The starting design is a 68-residue minibinder that lays three helices against its target, 2-amino-4-hydroxy-6-hydroxymethyldihydropteridine pyrophosphokinase from Spirochaetota.

Target sequence: MEKVWLGLGSNKGDSSSILDSAIQELGGFLYELRRSGLWRSRARYYNDQQDFLNLAVSGFTNLTPRELLIQIHRIEANHGRDRSKEIKKGPRTLDIDILIYDQKIFAEPDLIIPHPGLAERKFALLPLLELDYELIHPGLGISLRELAACLPPQGIYPVNNNRYDWPYSE

Starting design: KELTEREKALKALKQLLKIYQDMIRGNSSPVSNSSAFKRFEELKKEFKEPAKKFKKNDPDFDKFIREQ

Structure prediction before any mutation:
Amino acid sequence: MEKVWLGLGSNKGDSSSILDSAIQELGGFLYELRRSGLWRSRARYYNDQQDFLNLAVSGFTNLTPRELLIQIHRIEANHGRDRSKEIKKGPRTLDIDILIYDQKIFAEPDLIIPHPGLAERKFALLPLLELDYELIHPGLGISLRELAACLPPQGIYPVNNNRYDWPYSE
Amino acid sequence: KELTEREKALKALKQLLKIYQDMIRGNSSPVSNSSAFKRFEELKKEFKEPAKKFKKNDPDFDKFIREQ
């Protein structure tokens, strides 16, 4: 079995409940599933978008990356995602990304692992660091801590902390 | 004013990612791959050196992550 790390996000509908439902569905085929807490980011592209809620999930799978992607798309569709009609950077009921699949590198037209945005996105990096502080980007050989530390503020806050003095709140 | 250590690391990271994406997509010849690998390793060093310095200067981030 291979260890995988997934990023989950939602900024449309009852996002917390949608994410909980997605985690239950992932538990149907991921073994030893673990999840991070919730992280909030501000929506920046449309006035009527709610904030994104993000989290990370880890688990073990016998599925290939392609088979895992098929299951992910099925779960997203169950929560009303229609990829043919989506606005670029618009609201999403449920997004699930394969961030890391074991130590493997895949580069197919519609399946790139590690996820190409991982190294630059705190909303993916911070939840992963919550699950495994020592995690290393398999393609770059650079720790996720080092990646997150060099990035400028991106408006990412922990939801479960209720802390007003979080240093990245601006 | 000179670039901060964080800005130096970020500049190196952006160049590193461009080369990495080209390498994994197979967009280069065998000769270009050898040159790209050398440049990739140079950029990792250019990232790591300033990263060590500013990582020490952001203790609240490390503390927060460790407490989660």

On binder helix 1, L16, L17 and Y20 gather around target L140. Helix 2 brings F40 to the same leucine, sets F47 against target I142, E146 and C150, and pairs K48 with target E146. Helix 3 reaches toward target W39, L126 and Y133. All structures and binding outcomes here come from computed models of the complex, not from measurement.

Each trial makes substitutions in the working design, the best binder so far. Residues belong to the binder unless marked as the target's.

Trial 1. L17 lies against target A119, E120 and L140, and Y20 against target H137, G139 and L140. What does L17->P + Y20->P do?

Prediction: The variant is far inferior by the score and is dropped. No reliable pose emerges. Proline lacks the backbone hydrogen that a helix needs, so two of them probably disrupt helix 1.

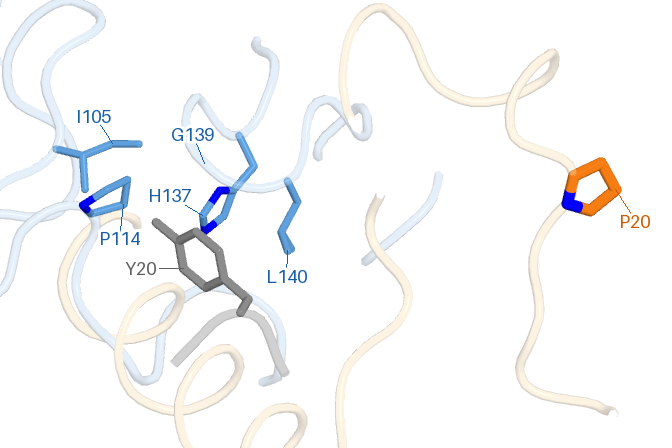
Y20->P near target H137, G139 and L140, with the old side chain gray, the new one orange and target residues blue. Each close-up shows one of several predicted models, with close polar atoms joined by dashes; the discussion ignores those that don't recur across predictions.

Trial 2. F40 touches target L140, while R66 rests on target Y133 near the like charge of target R145. How does F40->I + R66->Q fare?

Prediction: It is predicted to bind more weakly and is not kept. Neither new residue holds a contact, the pose shifts, and K48 loses its salt bridge. The lost packing may outweigh any relief from repulsion.

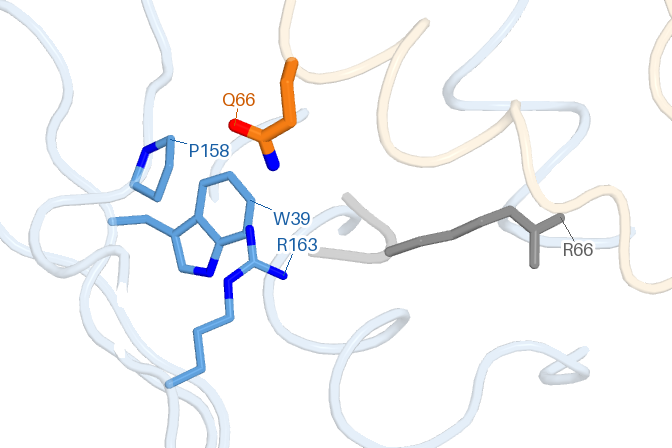
R66->Q with target W39, P158 and R163.

Trial 3. Y20 covers the target loop around L140, and I65 meets target L129 and Y133. What follows from Y20->W + I65->R?

Prediction: The score is about level, so the working design stays. W20 touches target I105, G139 and L140, while R65 only grazes the target. In a shifted pose, new salt bridges to target E120 and K122 may offset lost packing.

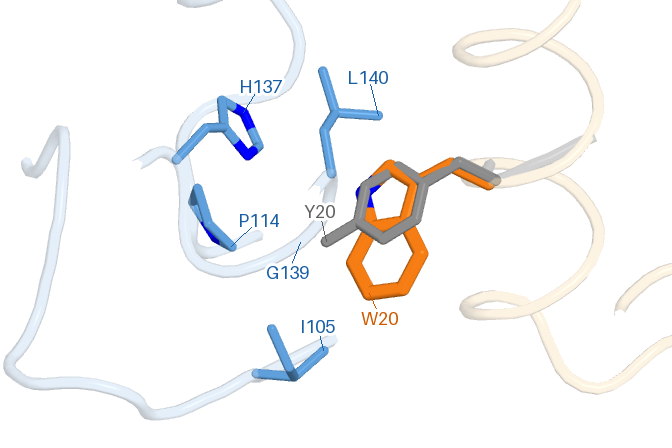
Y20->W with target I105, H137, G139 and L140.

Trial 4. L17 sits against target A119, E120 and L140, and K48 forms a salt bridge with target E146. What happens with L17->E + K48->E?

Prediction: Binding is expected to be weaker, and the pair is discarded. E17 now faces target E120, and E48 faces target E146. Repulsion between negative charges is the likely cost.

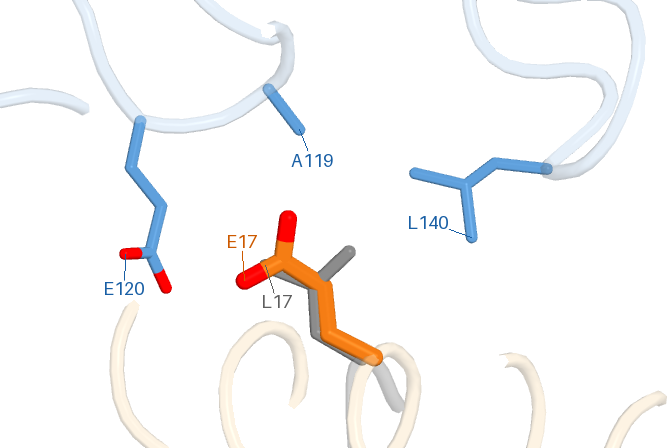
L17->E with target A119, E120 and L140.

Trial 5. With F40 on target L140 and R66 on target Y133, what comes of F40->H + R66->I?

Prediction: This variant is inferior by the score and is set aside. H40 only brushes target G139 and L140, and I66 finds no lasting partner. Histidine may cover the leucine less well than phenylalanine, though either substitution could be responsible.

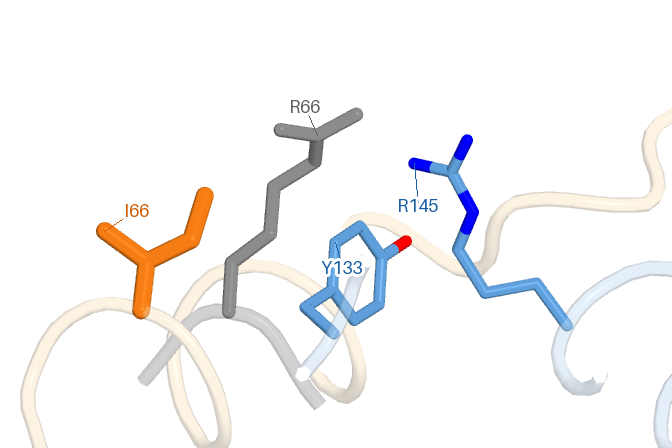
R66->I with target Y133 and R145.

Trial 6. L17 contacts target A119, E120 and L140, whereas R25 hardly reaches target I112. What is the effect of L17->A + R25->H?

Prediction: The binder is predicted to bind far more weakly, and neither change is kept. It cannot be placed with confidence. Alanine is plausibly too short to fill the leucine's space, but its effect is not separated from that of H25.

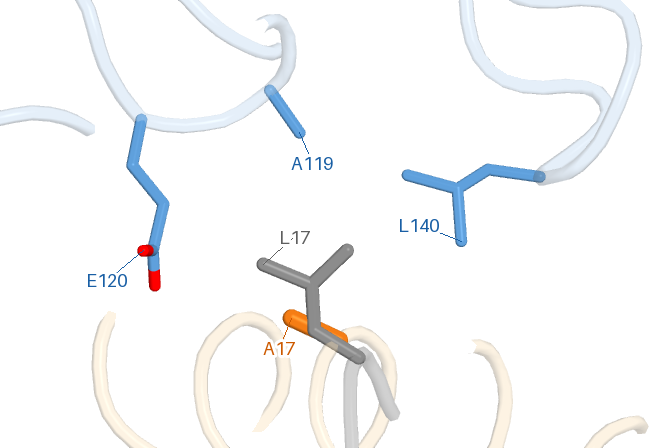
L17->A with target A119, E120 and L140.

Trial 7. Q21 grazes target P116, and F64 nestles among target W39, P158, N161 and W166. How does Q21->G + F64->Y compare?

Prediction: It is inferior by the score, so the starting design remains. G21 has no stable contact, Y64 only skims target A148 and A149, and the pose moves, breaking the K48 salt bridge. Glycine may loosen the helix, or the added hydroxyl may fit the old site poorly.

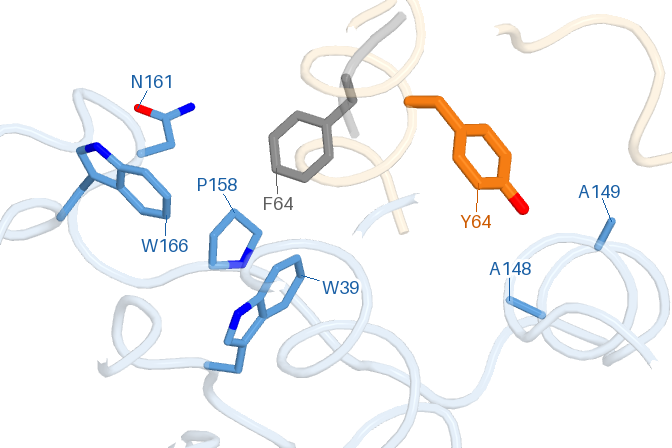
F64->Y with target W39, A148, A149, P158 and W166.

Trial 8. R6 hydrogen-bonds to the backbone of target A149 and touches target C150, while A51 scarcely meets target E146. What does R6->K + A51->M bring?

Prediction: It is predicted to bind more tightly and becomes the working design. K6 keeps the contact with target C150 without the hydrogen bond, and M51 lies against target E146. F61 also reaches that glutamate, and F54 moves from target A149 and C150 to target Y168. Methionine may fill space that alanine leaves open, though neither substitution is tested alone.

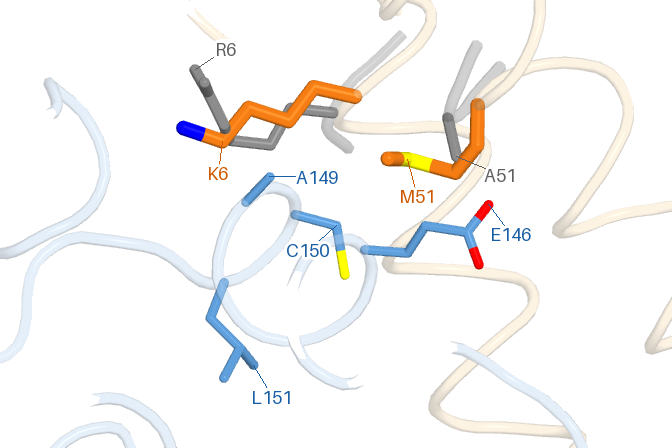
R6->K + A51->M with target E146, A149, C150 and L151.

Trial 9. L10 leans on target P152, and Q21 now has no regular partner. What about L10->Y + Q21->H?

Prediction: Expected binding is essentially unchanged, and the pair is not adopted. Y10 spans target L151 and P152, and H21 meets target P116. The contacts do not explain why this added packing brings no gain.

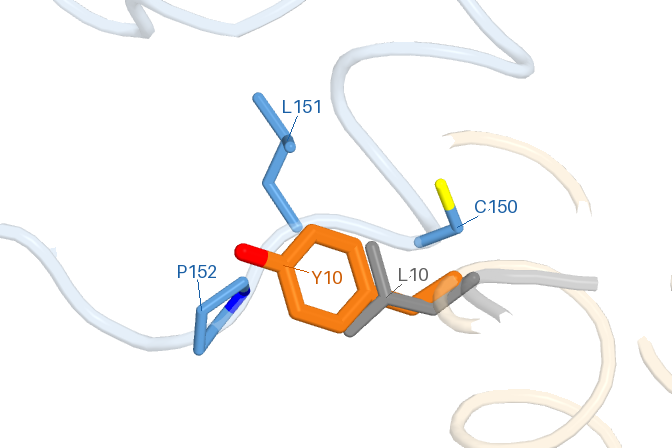
L10->Y with target C150, L151 and P152.

Trial 10. In the working design, F64 lies on target L129, E130, Y133 and W166, and R66 just brushes target R163. Where does F64->H + R66->Y lead?

Prediction: The result is superior by the score and is carried forward as the working design. The pose shifts, placing Y66 on target W39 and L126 and H64 on target A149. The backbones of H64 and I65 hydrogen-bond to target K122, and D62 bonds to target Y133. Aromatic packing and these polar links probably seat helix 3 better together.

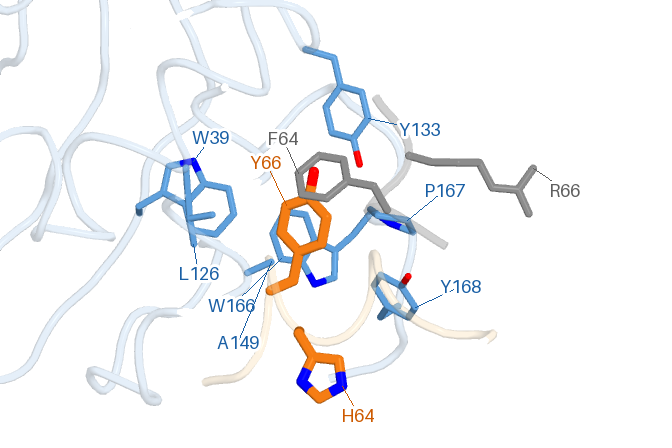
F64->H + R66->Y with target W39, L126, Y133 and A149.

Trial 11. F37 has no persistent contact, while Q68 touches target Y157 and shares a backbone hydrogen bond with target G155. What does F37->K + Q68->N do?

Prediction: The score hardly moves, and the working design stands. K37 also lacks a partner, while N68 stays on target Y157 and bonds to the backbone of target I156. One hydrogen bond seems to replace another.

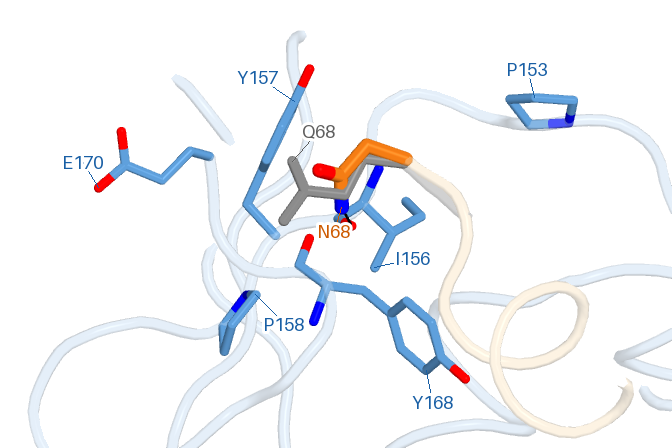
Q68->N with target I156, Y157 and P158.

Trial 12. F40 rests on target L140, and D62 hydrogen-bonds to target Y133. How does F40->Y + D62->L turn out?

Prediction: The variant is modelled as binding more weakly and is dropped. Y40 trades its packing for a hydrogen bond to the backbone of target G139, and L62 meets target W39, L126, L129 and E130. The pose shifts and H64 loses its bond to target K122, so the new contacts apparently fail to repay those lost.

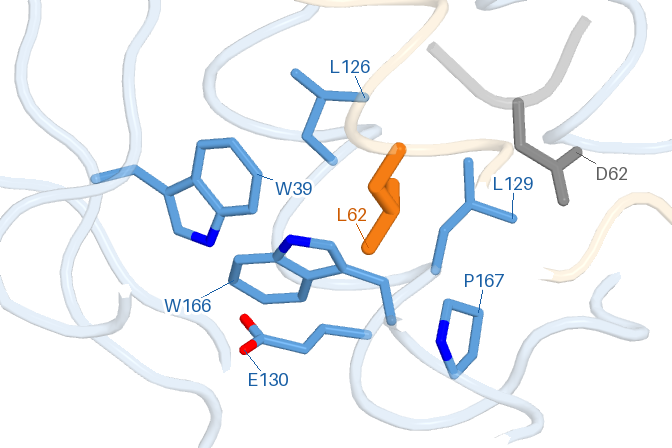
D62->L with target W39, L126, L129 and E130.

Trial 13. I24 lightly touches target I105, A107 and I112, and D62 bonds to target Y133. What results from I24->V + D62->E?

Prediction: The two designs are about equal by the score, so nothing is carried forward. V24 settles on target I105, and E62 keeps the bond to target Y133. Both substitutions conserve the side chain's chemistry, which probably explains the tolerance.

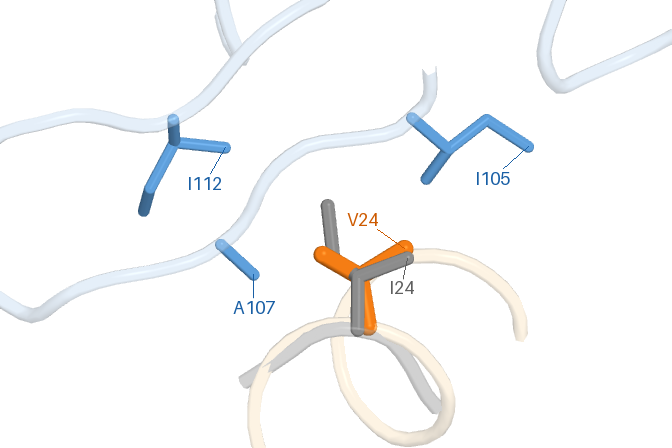
I24->V with target I105, A107 and I112.

Trial 14. L10 now only skirts target C150, L151 and P152, while Q68 holds target G155 and Y157. What happens with L10->Y + Q68->N?

Prediction: Computed binding stays much the same, and the working design is retained. Y10 lies on target L151 and P152, and N68 preserves both of the glutamine's contacts. Again, extra bulk at position 10 appears to offer little.

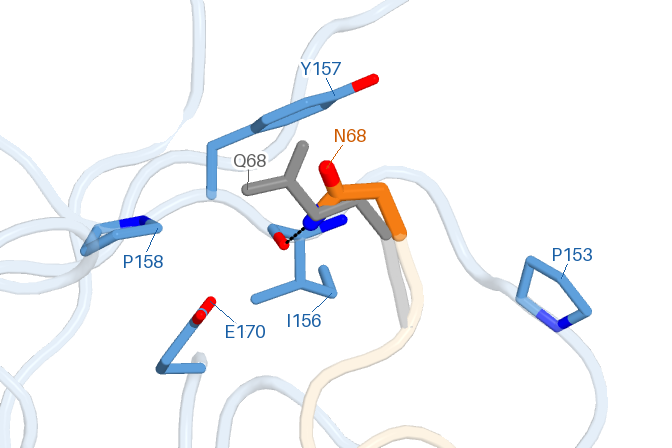
Q68->N with target P153, I156 and Y157.

Trial 15. F54 sits on target A149, and Q68 engages target G155 and Y157. How does F54->W + Q68->N fare?

Prediction: It roughly ties by the score and is not kept. W54 stays on target A149, and N68 adds hydrogen bonds to the backbone of target Q154 and I156. Losses elsewhere, including the bond from K44 to the backbone of target L140, may cancel those gains.

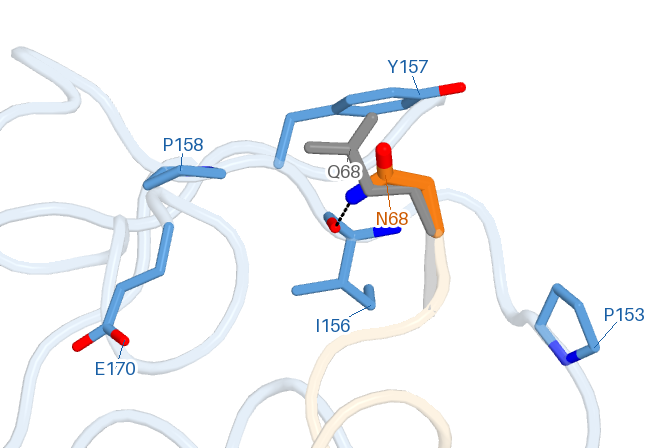
Q68->N with target P153, I156, Y157 and E170.

Trial 16. D62 bonds to target Y133, while I65 lies against target R145, A148 and A149 and bonds through its backbone to target K122. What follows from D62->L + I65->Y?

Prediction: The variant is predicted to bind more weakly and is discarded. L62 moves to target R145 and Y168, and Y65 to target Y164. H64 loses its bond to target K122 and Y66 leaves target L126, suggesting that helix 3 is unseated.

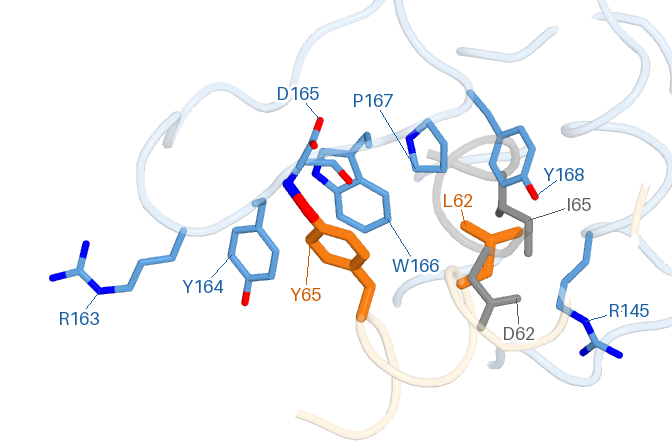
D62->L + I65->Y with target R145, Y164 and Y168.

The best design overall comes from trial 10 and carries R6->K + A51->M + F64->H + R66->Y. It is predicted to bind far more tightly than the start, with a confidently modelled interface.

Final design: KELTEKEKALKALKQLLKIYQDMIRGNSSPVSNSSAFKRFEELKKEFKEPMKKFKKNDPDFDKHIYEQ

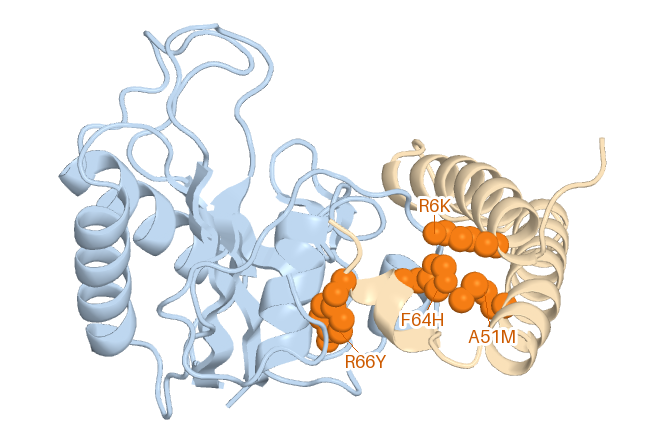
The final complex, with the target pale blue, the binder pale orange and side chains that differ from the start as orange spheres.

The predictions favor a binder that surrounds target L140 with large nonpolar or aromatic side chains: leucines at 16 and 17, a ring at 20 and phenylalanine at 40. Every variant replacing L17 or F40 fares worse, although each also carries a second substitution. Around target E146, the favored arrangement has F47 and M51 for packing and K48 for an opposite charge. On helix 3, it has an acidic residue at 62 bonding to target Y133, tyrosine at 66 against target W39 and L126, and H64 and I65 presenting their backbones to target K122.

The predictions argue against prolines in helix 1, a small residue at 17, negative charges facing target E120 and E146, and leucine at 62. Positions 10, 24, 37, 54 and 68 tolerate the changes tried without clear benefit, so an added contact alone is no reason to expect tighter binding.